Our target was a bacterial winged helix-turn-helix domain-containing protein: MEHEIGEAAGQIWRWLEENGETTVARLKQDTKLTEPLVYMGIGWLAREGKIELIKDKRTVKVVLNRSRAA

The starting antibody Fv, numbered sequentially along each chain, was: VH: QVQLVQSGAEVKKPGASVKVSCKASGYTFTSYAIHWVRQAPGQGLEWMGYISSNGGRTKYAQNFQDRVTMTRDTSISTAYMELSRLRSDDTAVYYCARYGGGDSGVSFGYWGQGTTVTVSS VL: DIVMSQSPSSLSASVGDRVTITCKSSQSVDFLGGLATFLAWYQQKPGKSPKLLIYWASRRESGVPDRFSGSGSGTDFTLTISSLQPEDFATYYCQQLYRGYTFGQGTKLEIK

The two are predicted to dock like this:
């Protein structure tokens, strides 16, 4: 389970690096991850300070936290 | 089934430019970046850069930043790599590649057949 | 950026041999304390495109024979072929996808 979450987080992290900010809906569509894994991966990345979640009206945008060195 | 089909071989003189195409099929073209990798005769694989699926964002390896341009035409699911001011040491096979996605994680799961570019006087 | 170093640069082996190829990265390519590892292995035969063998350091791509296995973490990685077959004579590359997309210089595996 934790490895599945880590891999999902990794896919999302690399996708964001290549493609820029996005929405959860776009991540589900483009990464082919199941909805639970998308949310768990996002949660893990946010906890680690790798991304920010920005509420914009009815959507939540997922943005890389570029101020933090890898 | 994912397929990347590249344009045919090119022979160029030093100082010229070359533009290689990579036509994608079997997936949603705008969902994945296209990467470019080259291989000189008898040498290893050298990553050149990518063009993103979203917004056409590019990132180039340092060695190529001054001479490479990567573009795309989403209406025909095709990516392009143009290398200018060619030198004899640009003679190589040029590949396009894409991520494997969920099935193959973070990796280059799909490769074009390669395009041979020969630069000679 | 992250440099990938393979060893050996070439080796000769016989059908049926167990072969080990190593790859070292200049920085860790583990993600989230090792929950994921951005390391892939490719096989390339002369005149052909590279073919993905292993991703996530140890996961075999679909259709890749069980004799291929990947292992390692952090900076040290190994591709093992448990019983070499005639079709396995090729050049093998590792690649990191953690920061950038750099390849090792390759390991040529030849028939003895």
């Amino acid at each position: 389970m934790e490895h599945e979450i880590g891999e999902a987080a990794g896919q999302i992290w690399r996708w964001l690096e290549e493609n820029g900010e996005t929405t959860v809906a776009r991540l589900k569509q483009d990464t082919k991850l199941t909805e639970p894994l998308v949310y768990m991966g996002i949660g893990w990345l946010a906890r680690e300070g790798k991304i920010e979640l920005i509420k914009d009206k009815r959507t939540v945008k997922v943005v890389l936290n570029r101020s933090r060195a890898a | 089934q994912v397929q990347l089909v590249q344009s045919g071989a090119e022979v160029k003189k030093p100082g010229a430019s070359v533009k290689v195409s990579c036509k994608a099929s079997g997936y949603t073209f705008t969902s994945y970046a296209i990467h470019w990798v080259r291989q000189a005769p008898g040498q290893g694989l050298e990553w050149m850069g990518y063009i993103s699926s979203n917004g056409g964002r590019t990132k180039y390896a340092q060695n190529f930043q001054d001479r490479v341009t990567m573009t795309r035409d989403t209406s025909i699911s095709t990516a392009y790599m143009e290398l200018s001011r060619l030198r004899s040491d640009d003679t190589a096979v040029y590949y396009c590649a894409r991520y494997g996605g969920g099935d193959s994680g973070v990796s280059f799961g799909y490769w074009g057949q390669g395009t041979t570019v020969t630069v000679s006087s | 950026d992250i440099v990938m170093s393979q060893s050996p640069s070439s080796l000769s082996a016989s059908v049926g041999d167990r072969v080990t190829i190593t790859c070292k990265s200049s920085q860790s390519v583990d993600f989230l304390g090792g929950l994921a590892t951005f390391l892939a292995w490719y096989q390339q035969k002369p005149g052909k495109s590279p073919k993905l063998l292993i991703y996530w350091a140890s996961r075999r791509e679909s259709g890749v024979p069980d004799r291929f296995s990947g292992s390692g973490s952090g900076t040290d990685f190994t591709l093992t072929i448990s019983s070499l077959q005639p079709e396995d004579f090729a050049t093998y590359y590792c690649q990191q996808l953690y920061r950038g997309y750099t390849f090792g210089q390759g390991t040529k595996l030849e028939i003895k």

All structures and binding effects here were computed predictions, not laboratory measurements.

## Trial 1: Light-chain 35

We began with light-chain Leu35His, and predicted binding was stronger. Histidine kept leucine's contacts with target Glu2, His3 and Trp44, losing the one with Gly6. Perhaps a polar ring suited a spot between an acid and a tryptophan. This became the template, our best design so far.

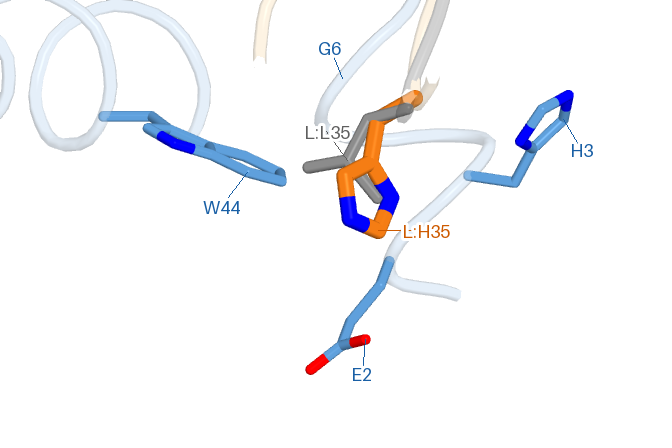
Light-chain Leu35His, old side chain gray and new orange, with target Glu2, His3, Gly6 and Trp44 in blue. Throughout, dashed lines are the polar contacts of just the one model drawn; some don't hold up in repeat predictions, and the text doesn't count them.

## Trial 2: Heavy-chain 50

Heavy-chain Tyr50Arg left predicted binding about the same. Arginine rested against target Glu18, as tyrosine had, without forming a salt bridge, and heavy-chain His35 lost its hydrogen bond to that glutamate. The template stood.

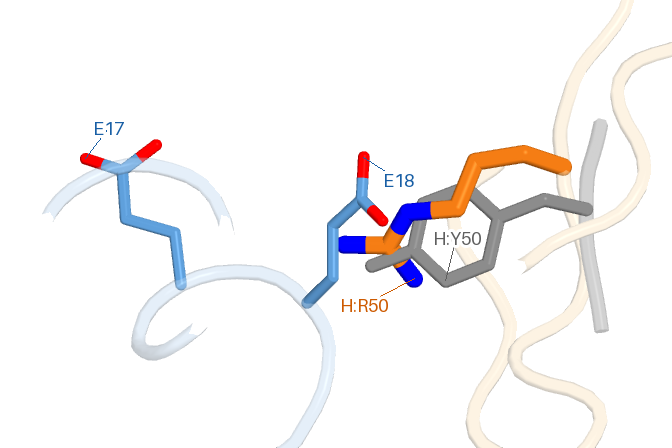
Heavy-chain Tyr50Arg beside target Glu17 and Glu18.

## Trial 3: Light-chain 31

With light-chain Phe31Tyr, predicted binding was weaker. Both rings touched target Gly10, Trp13, Leu45 and Lys50, so the added hydroxyl may have been unwelcome in this largely nonpolar patch. Heavy-chain Asn54 also lost contacts. Phenylalanine stayed.

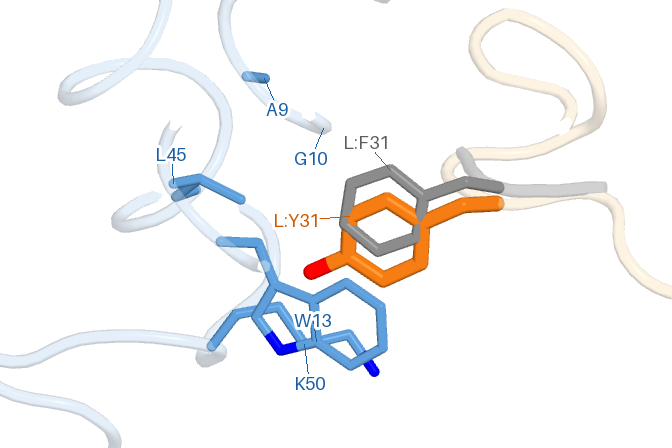
Light-chain Phe31Tyr among target Gly10, Trp13, Leu45 and Lys50.

## Trial 4: Both chains

Next came heavy-chain Ser31Asp + Tyr50Phe with light-chain Leu32His + Leu97Asp, a set expected to hurt greatly. No reliable pose emerged, so we could not read new contacts. Heavy-chain Ser31 had hydrogen-bonded to target Asp30, making charge repulsion one suspect. The set was dropped.

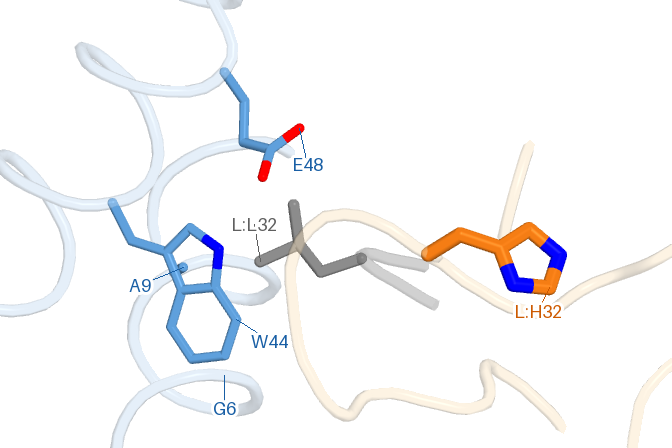
Light-chain Leu32His, overlaid on the earlier pose, with target Trp44 and Glu48.

## Trial 5: Light-chain 56

Light-chain Trp56Asn gave weaker predicted binding and was discarded. Asparagine still reached target Glu7, but probably covered less of that helix than the broad indole had. Across the interface, heavy-chain Asn54 let go of target Trp15 and Asn19.

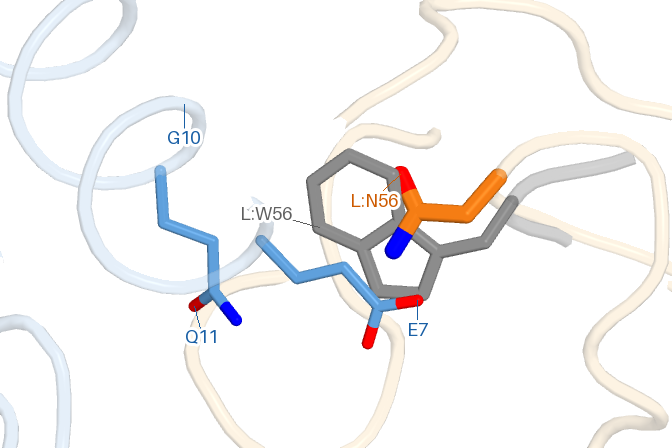
Light-chain Trp56Asn near target Glu7, Gly10 and Gln11.

## Trial 6: Heavy-chain 103

Heavy-chain Asp103Arg, a charge reversal in CDR-H3, was expected to help and entered the template. Neither side chain touched the target consistently, so why the gain? Target Glu4 and Glu7 lay nearby, and repulsion plausibly gave way to attraction. Light-chain Arg59 also settled against target Glu7.

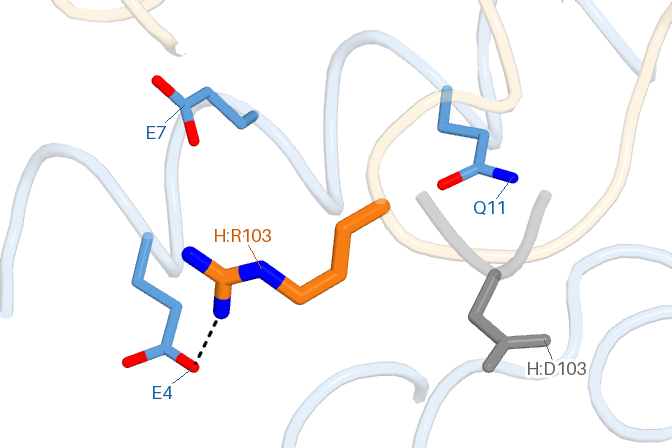
Heavy-chain Asp103Arg, the old binder overlaid on the new pose, with target Glu4, Glu7 and Gln11.

## Trial 7: Heavy-chain 101

After heavy-chain Gly101Leu, predicted binding was essentially unchanged. Glycine had only grazed target Gln11, Asp30, Thr31 and Lys32, and leucine found no lasting partner for its extra bulk. We kept the template.

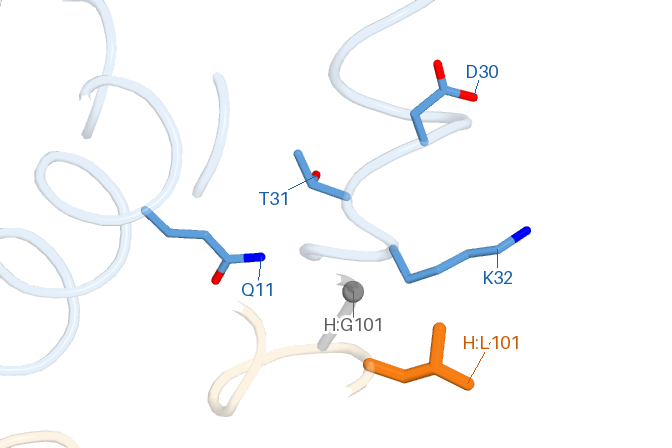
Heavy-chain Gly101Leu with target Gln11, Asp30, Thr31 and Lys32.

## Trial 8: Both chains

Heavy-chain Ser52Asn + Tyr99Pro + Arg103Gly with light-chain His35Leu made predicted binding much weaker. The asparagine gained a hydrogen bond to target Glu18's backbone, but proline lost tyrosine's contact with that residue and may have distorted CDR-H3. Both earlier helpful mutations were also removed, so no single culprit emerged. Nothing was retained.

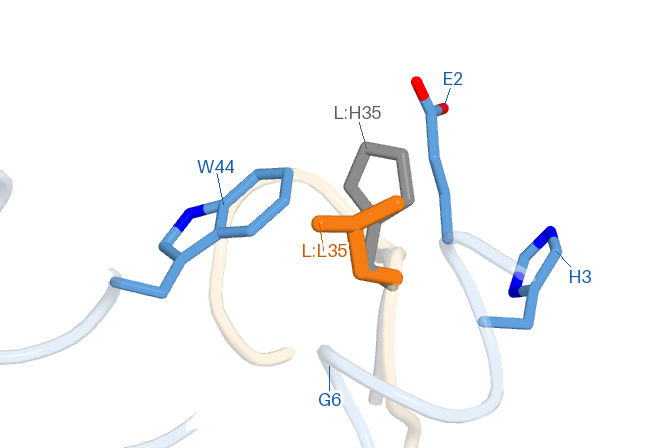
Light-chain His35Leu beside target Glu2, His3, Gly6 and Trp44.

## Trial 9: Heavy-chain 102

Heavy-chain Gly102Arg was expected to make little difference. Glycine's backbone hydrogen bonds to target Gln11 and Thr31 vanished, and arginine made no steady contact. New bonds from heavy-chain Arg57 and Tyr99 to target Glu17 and Glu18 may have compensated. Glycine remained.

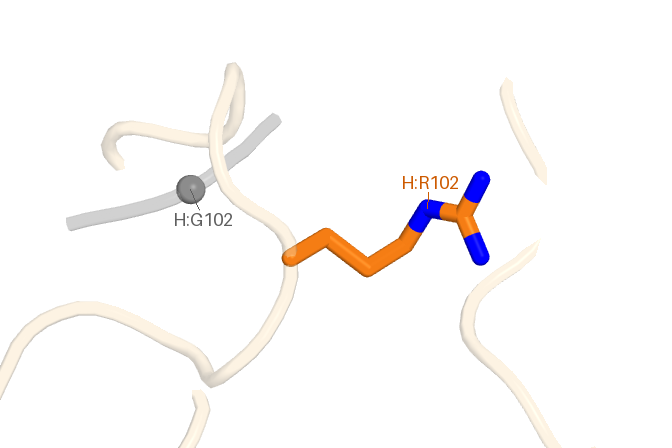
Heavy-chain Gly102Arg, the old binder overlaid on the new pose, with no target residue near enough to draw.

## Trial 10: Both chains

For heavy-chain Tyr32Gly + Ser52Thr with light-chain Trp56Ser + Tyr98Ile, predicted binding was far weaker. Three aromatic rings disappeared, along with their packing against target Lys32, Gly10 and Trp13, while threonine lost serine's hydrogen bond to target Asn19. The losses probably added up, and the template stood.

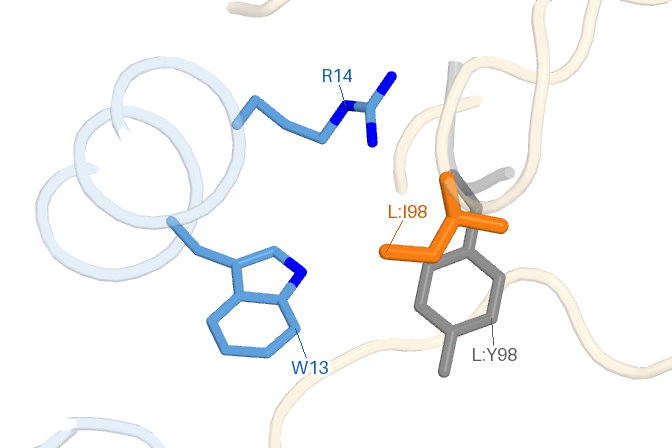
Light-chain Tyr98Ile with target Trp13 and Arg14.

## Trial 11: Light-chain 32

Light-chain Leu32Phe was expected to hurt badly. Leucine had lain against target Trp44 and Glu48, and phenylalanine reached Leu45 and Lys50 as well. Yet heavy-chain Ser52 and Arg57 lost hydrogen bonds to target Asn19. In this template, the larger ring may have shifted the whole fit. Leucine stayed.

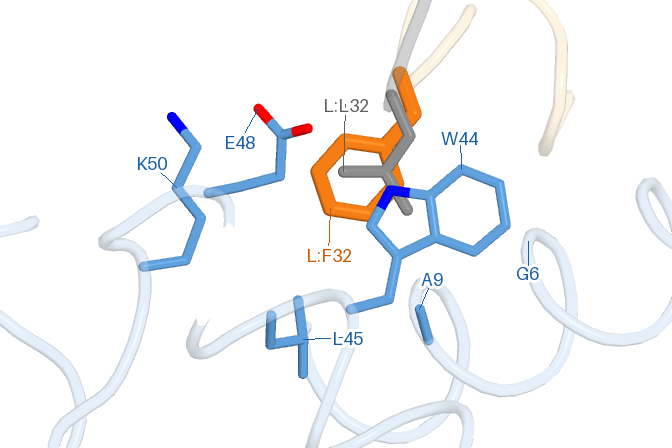
Light-chain Leu32Phe among target Trp44, Leu45, Glu48 and Lys50.

## Trial 12: Heavy-chain 106

With heavy-chain Val106Glu, predicted binding became much weaker. Like valine, glutamate sat against target Gln11 and Arg14, but it formed no salt bridge. The likely cost was shielding a charge from water without pairing it. Valine was kept.

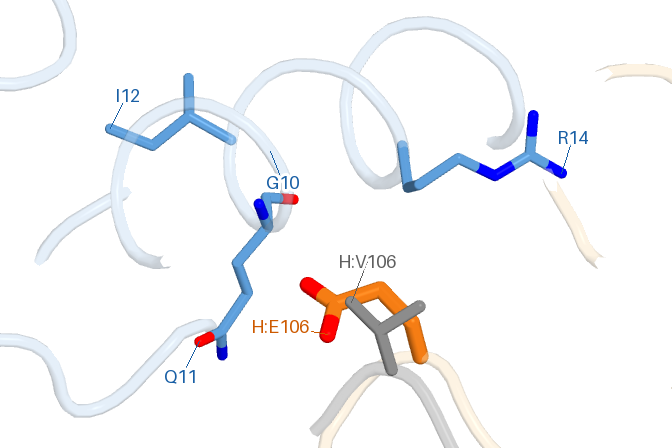
Heavy-chain Val106Glu near target Gln11 and Arg14.

## Trial 13: Both chains

Heavy-chain Asn54Gly + Tyr99Trp with light-chain Leu32Phe + Tyr101Phe was expected to hurt severely. Tryptophan broadened its position's contacts, but glycine gave up hydrogen bonds to target Asn19 and Arg26, and light-chain Phe101 lost those to target Arg14 and Glu18. Light-chain Leu32Phe had been costly alone, leaving the others' roles unclear. The set was discarded.

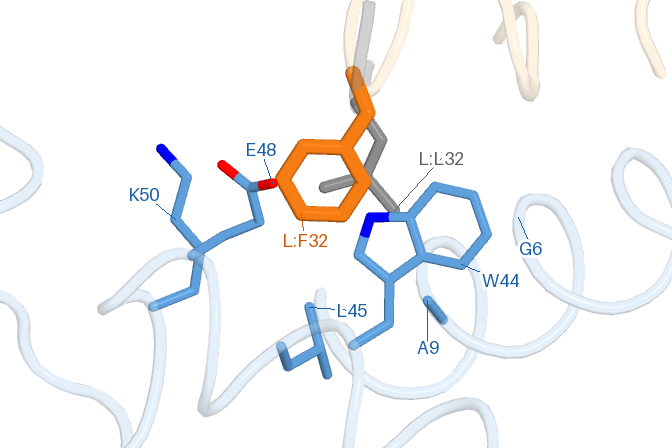
Light-chain Leu32Phe beside target Trp44, Leu45, Glu48 and Lys50.

## Trial 14: Both chains

For heavy-chain Tyr99Arg + Gly101Ser with light-chain Gly34Ser + Tyr98Arg, predicted binding was stronger, and all four joined the template. Heavy-chain Arg99 turned simple contact with target Glu18 into a salt bridge, despite lying near target Arg14. The serines only brushed the target, while light-chain Arg98 stayed against target Trp13 but lost a backbone hydrogen bond to Arg14. The salt bridge was a plausible explanation, though not isolated.

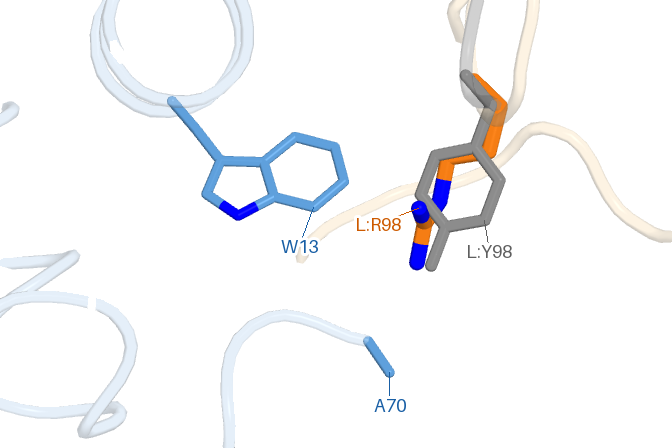
Light-chain Tyr98Arg with target Trp13 and Ala70.

## Trial 15: Light-chain loops

Light-chain Leu32Phe + Ser34Lys + His35Tyr + Tyr101Thr left predicted binding roughly level, so the template stood. Phenylalanine added contacts with target Ala9 and Leu45, and the new tyrosine made a backbone hydrogen bond to target Glu7. These perhaps offset threonine's loss of bonds to target Arg14 and Glu18. The phenylalanine's earlier cost was apparently avoided or masked here.

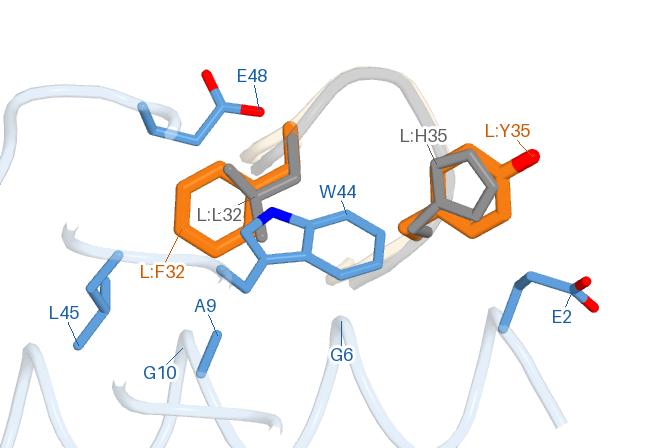
Light-chain Leu32Phe + His35Tyr with target Glu2, Ala9, Trp44, Leu45 and Glu48.

## Trial 16: Light-chain 38

Light-chain Phe38Tyr was expected neither to help nor to hurt appreciably. The ring still lay on target Gly10 and Arg14, and gained a hydrogen bond to Gly10's backbone. That bond may merely have repaid the hydroxyl's lost hydration. Phenylalanine remained.

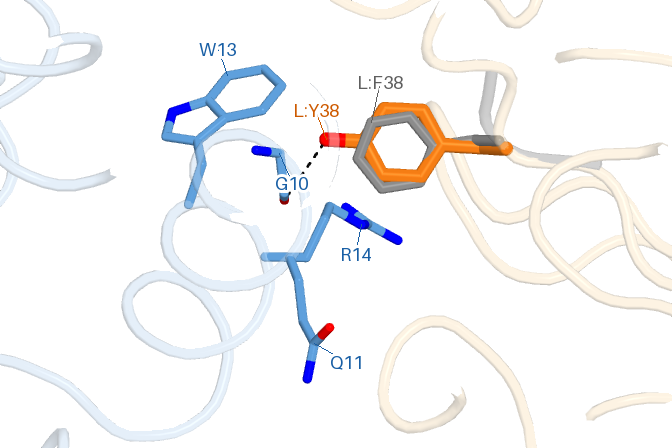
Light-chain Phe38Tyr near target Gly10, Gln11, Trp13 and Arg14.

## Trial 17: Light-chain 98

The reversion light-chain Arg98Tyr left predicted binding about where it was. Both residues touched target Trp13, and tyrosine restored the backbone hydrogen bond to target Arg14. Arginine stayed, but trial 14's gain probably came from among the other three mutations.

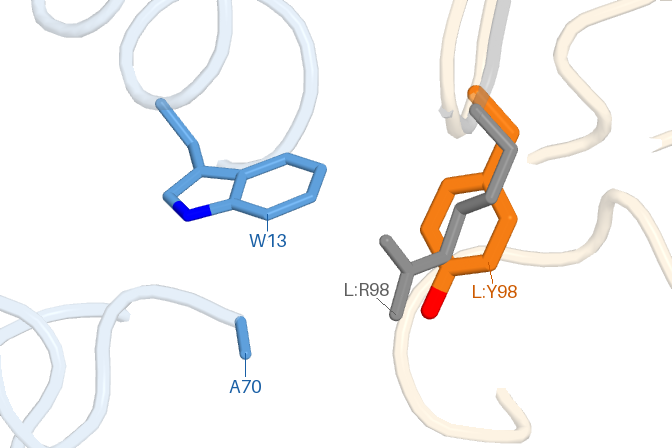
Light-chain Arg98Tyr beside target Trp13 and Ala70.

## What the predictions favored

The best design came from trial 14, carrying heavy-chain Tyr99Arg + Gly101Ser + Asp103Arg and light-chain Gly34Ser + Leu35His + Tyr98Arg. Its predicted binding was far stronger than the starting design's, with moderate confidence in the modelled interface.

Its sequence was: VH: QVQLVQSGAEVKKPGASVKVSCKASGYTFTSYAIHWVRQAPGQGLEWMGYISSNGGRTKYAQNFQDRVTMTRDTSISTAYMELSRLRSDDTAVYYCARRGSGRSGVSFGYWGQGTTVTVSS VL: DIVMSQSPSSLSASVGDRVTITCKSSQSVDFLGSHATFLAWYQQKPGKSPKLLIYWASRRESGVPDRFSGSGSGTDFTLTISSLQPEDFATYYCQQLRRGYTFGQGTKLEIK

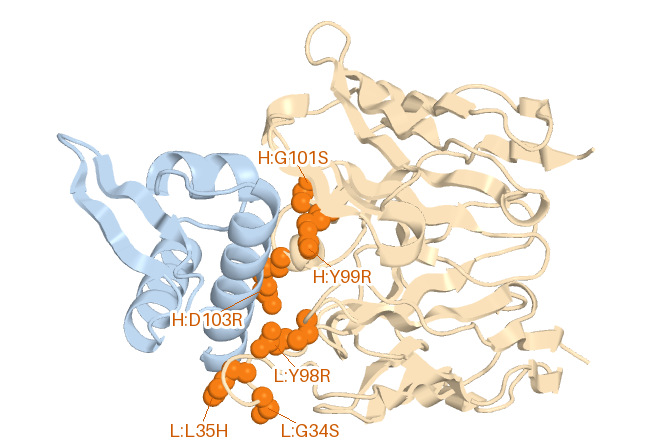
The final complex, target pale blue and binder pale orange, with mutated side chains as orange spheres.

So what did this target want? The predictions favored well-placed positive charge near its glutamates. In the final model, heavy-chain Arg103 paired with target Glu4, and heavy-chain Arg99, never tried alone, with target Glu18. Proximity was not enough, since arginine at heavy-chain 50 added nothing. Polar heavy-chain Ser31, His35 and Ser53 supplied hydrogen bonds to target Asp30, Glu18 and Asn19, respectively, and light-chain Tyr101 bonded to target Arg14 and Glu18.

For light-chain packing, the predictions favored phenylalanine at 31 against target Trp13 and Leu45, leucine at 32 and histidine at 35 around target Trp44, and tryptophan at 56 over target Glu7. Either phenylalanine or tyrosine served at light-chain 38.

They argued against replacing nonpolar heavy-chain Val106 with an acid, adding a hydroxyl to light-chain Phe31, enlarging light-chain Leu32 on its own, or stripping several aromatic contacts at once. Extra contacts alone did not reliably mean stronger predicted binding.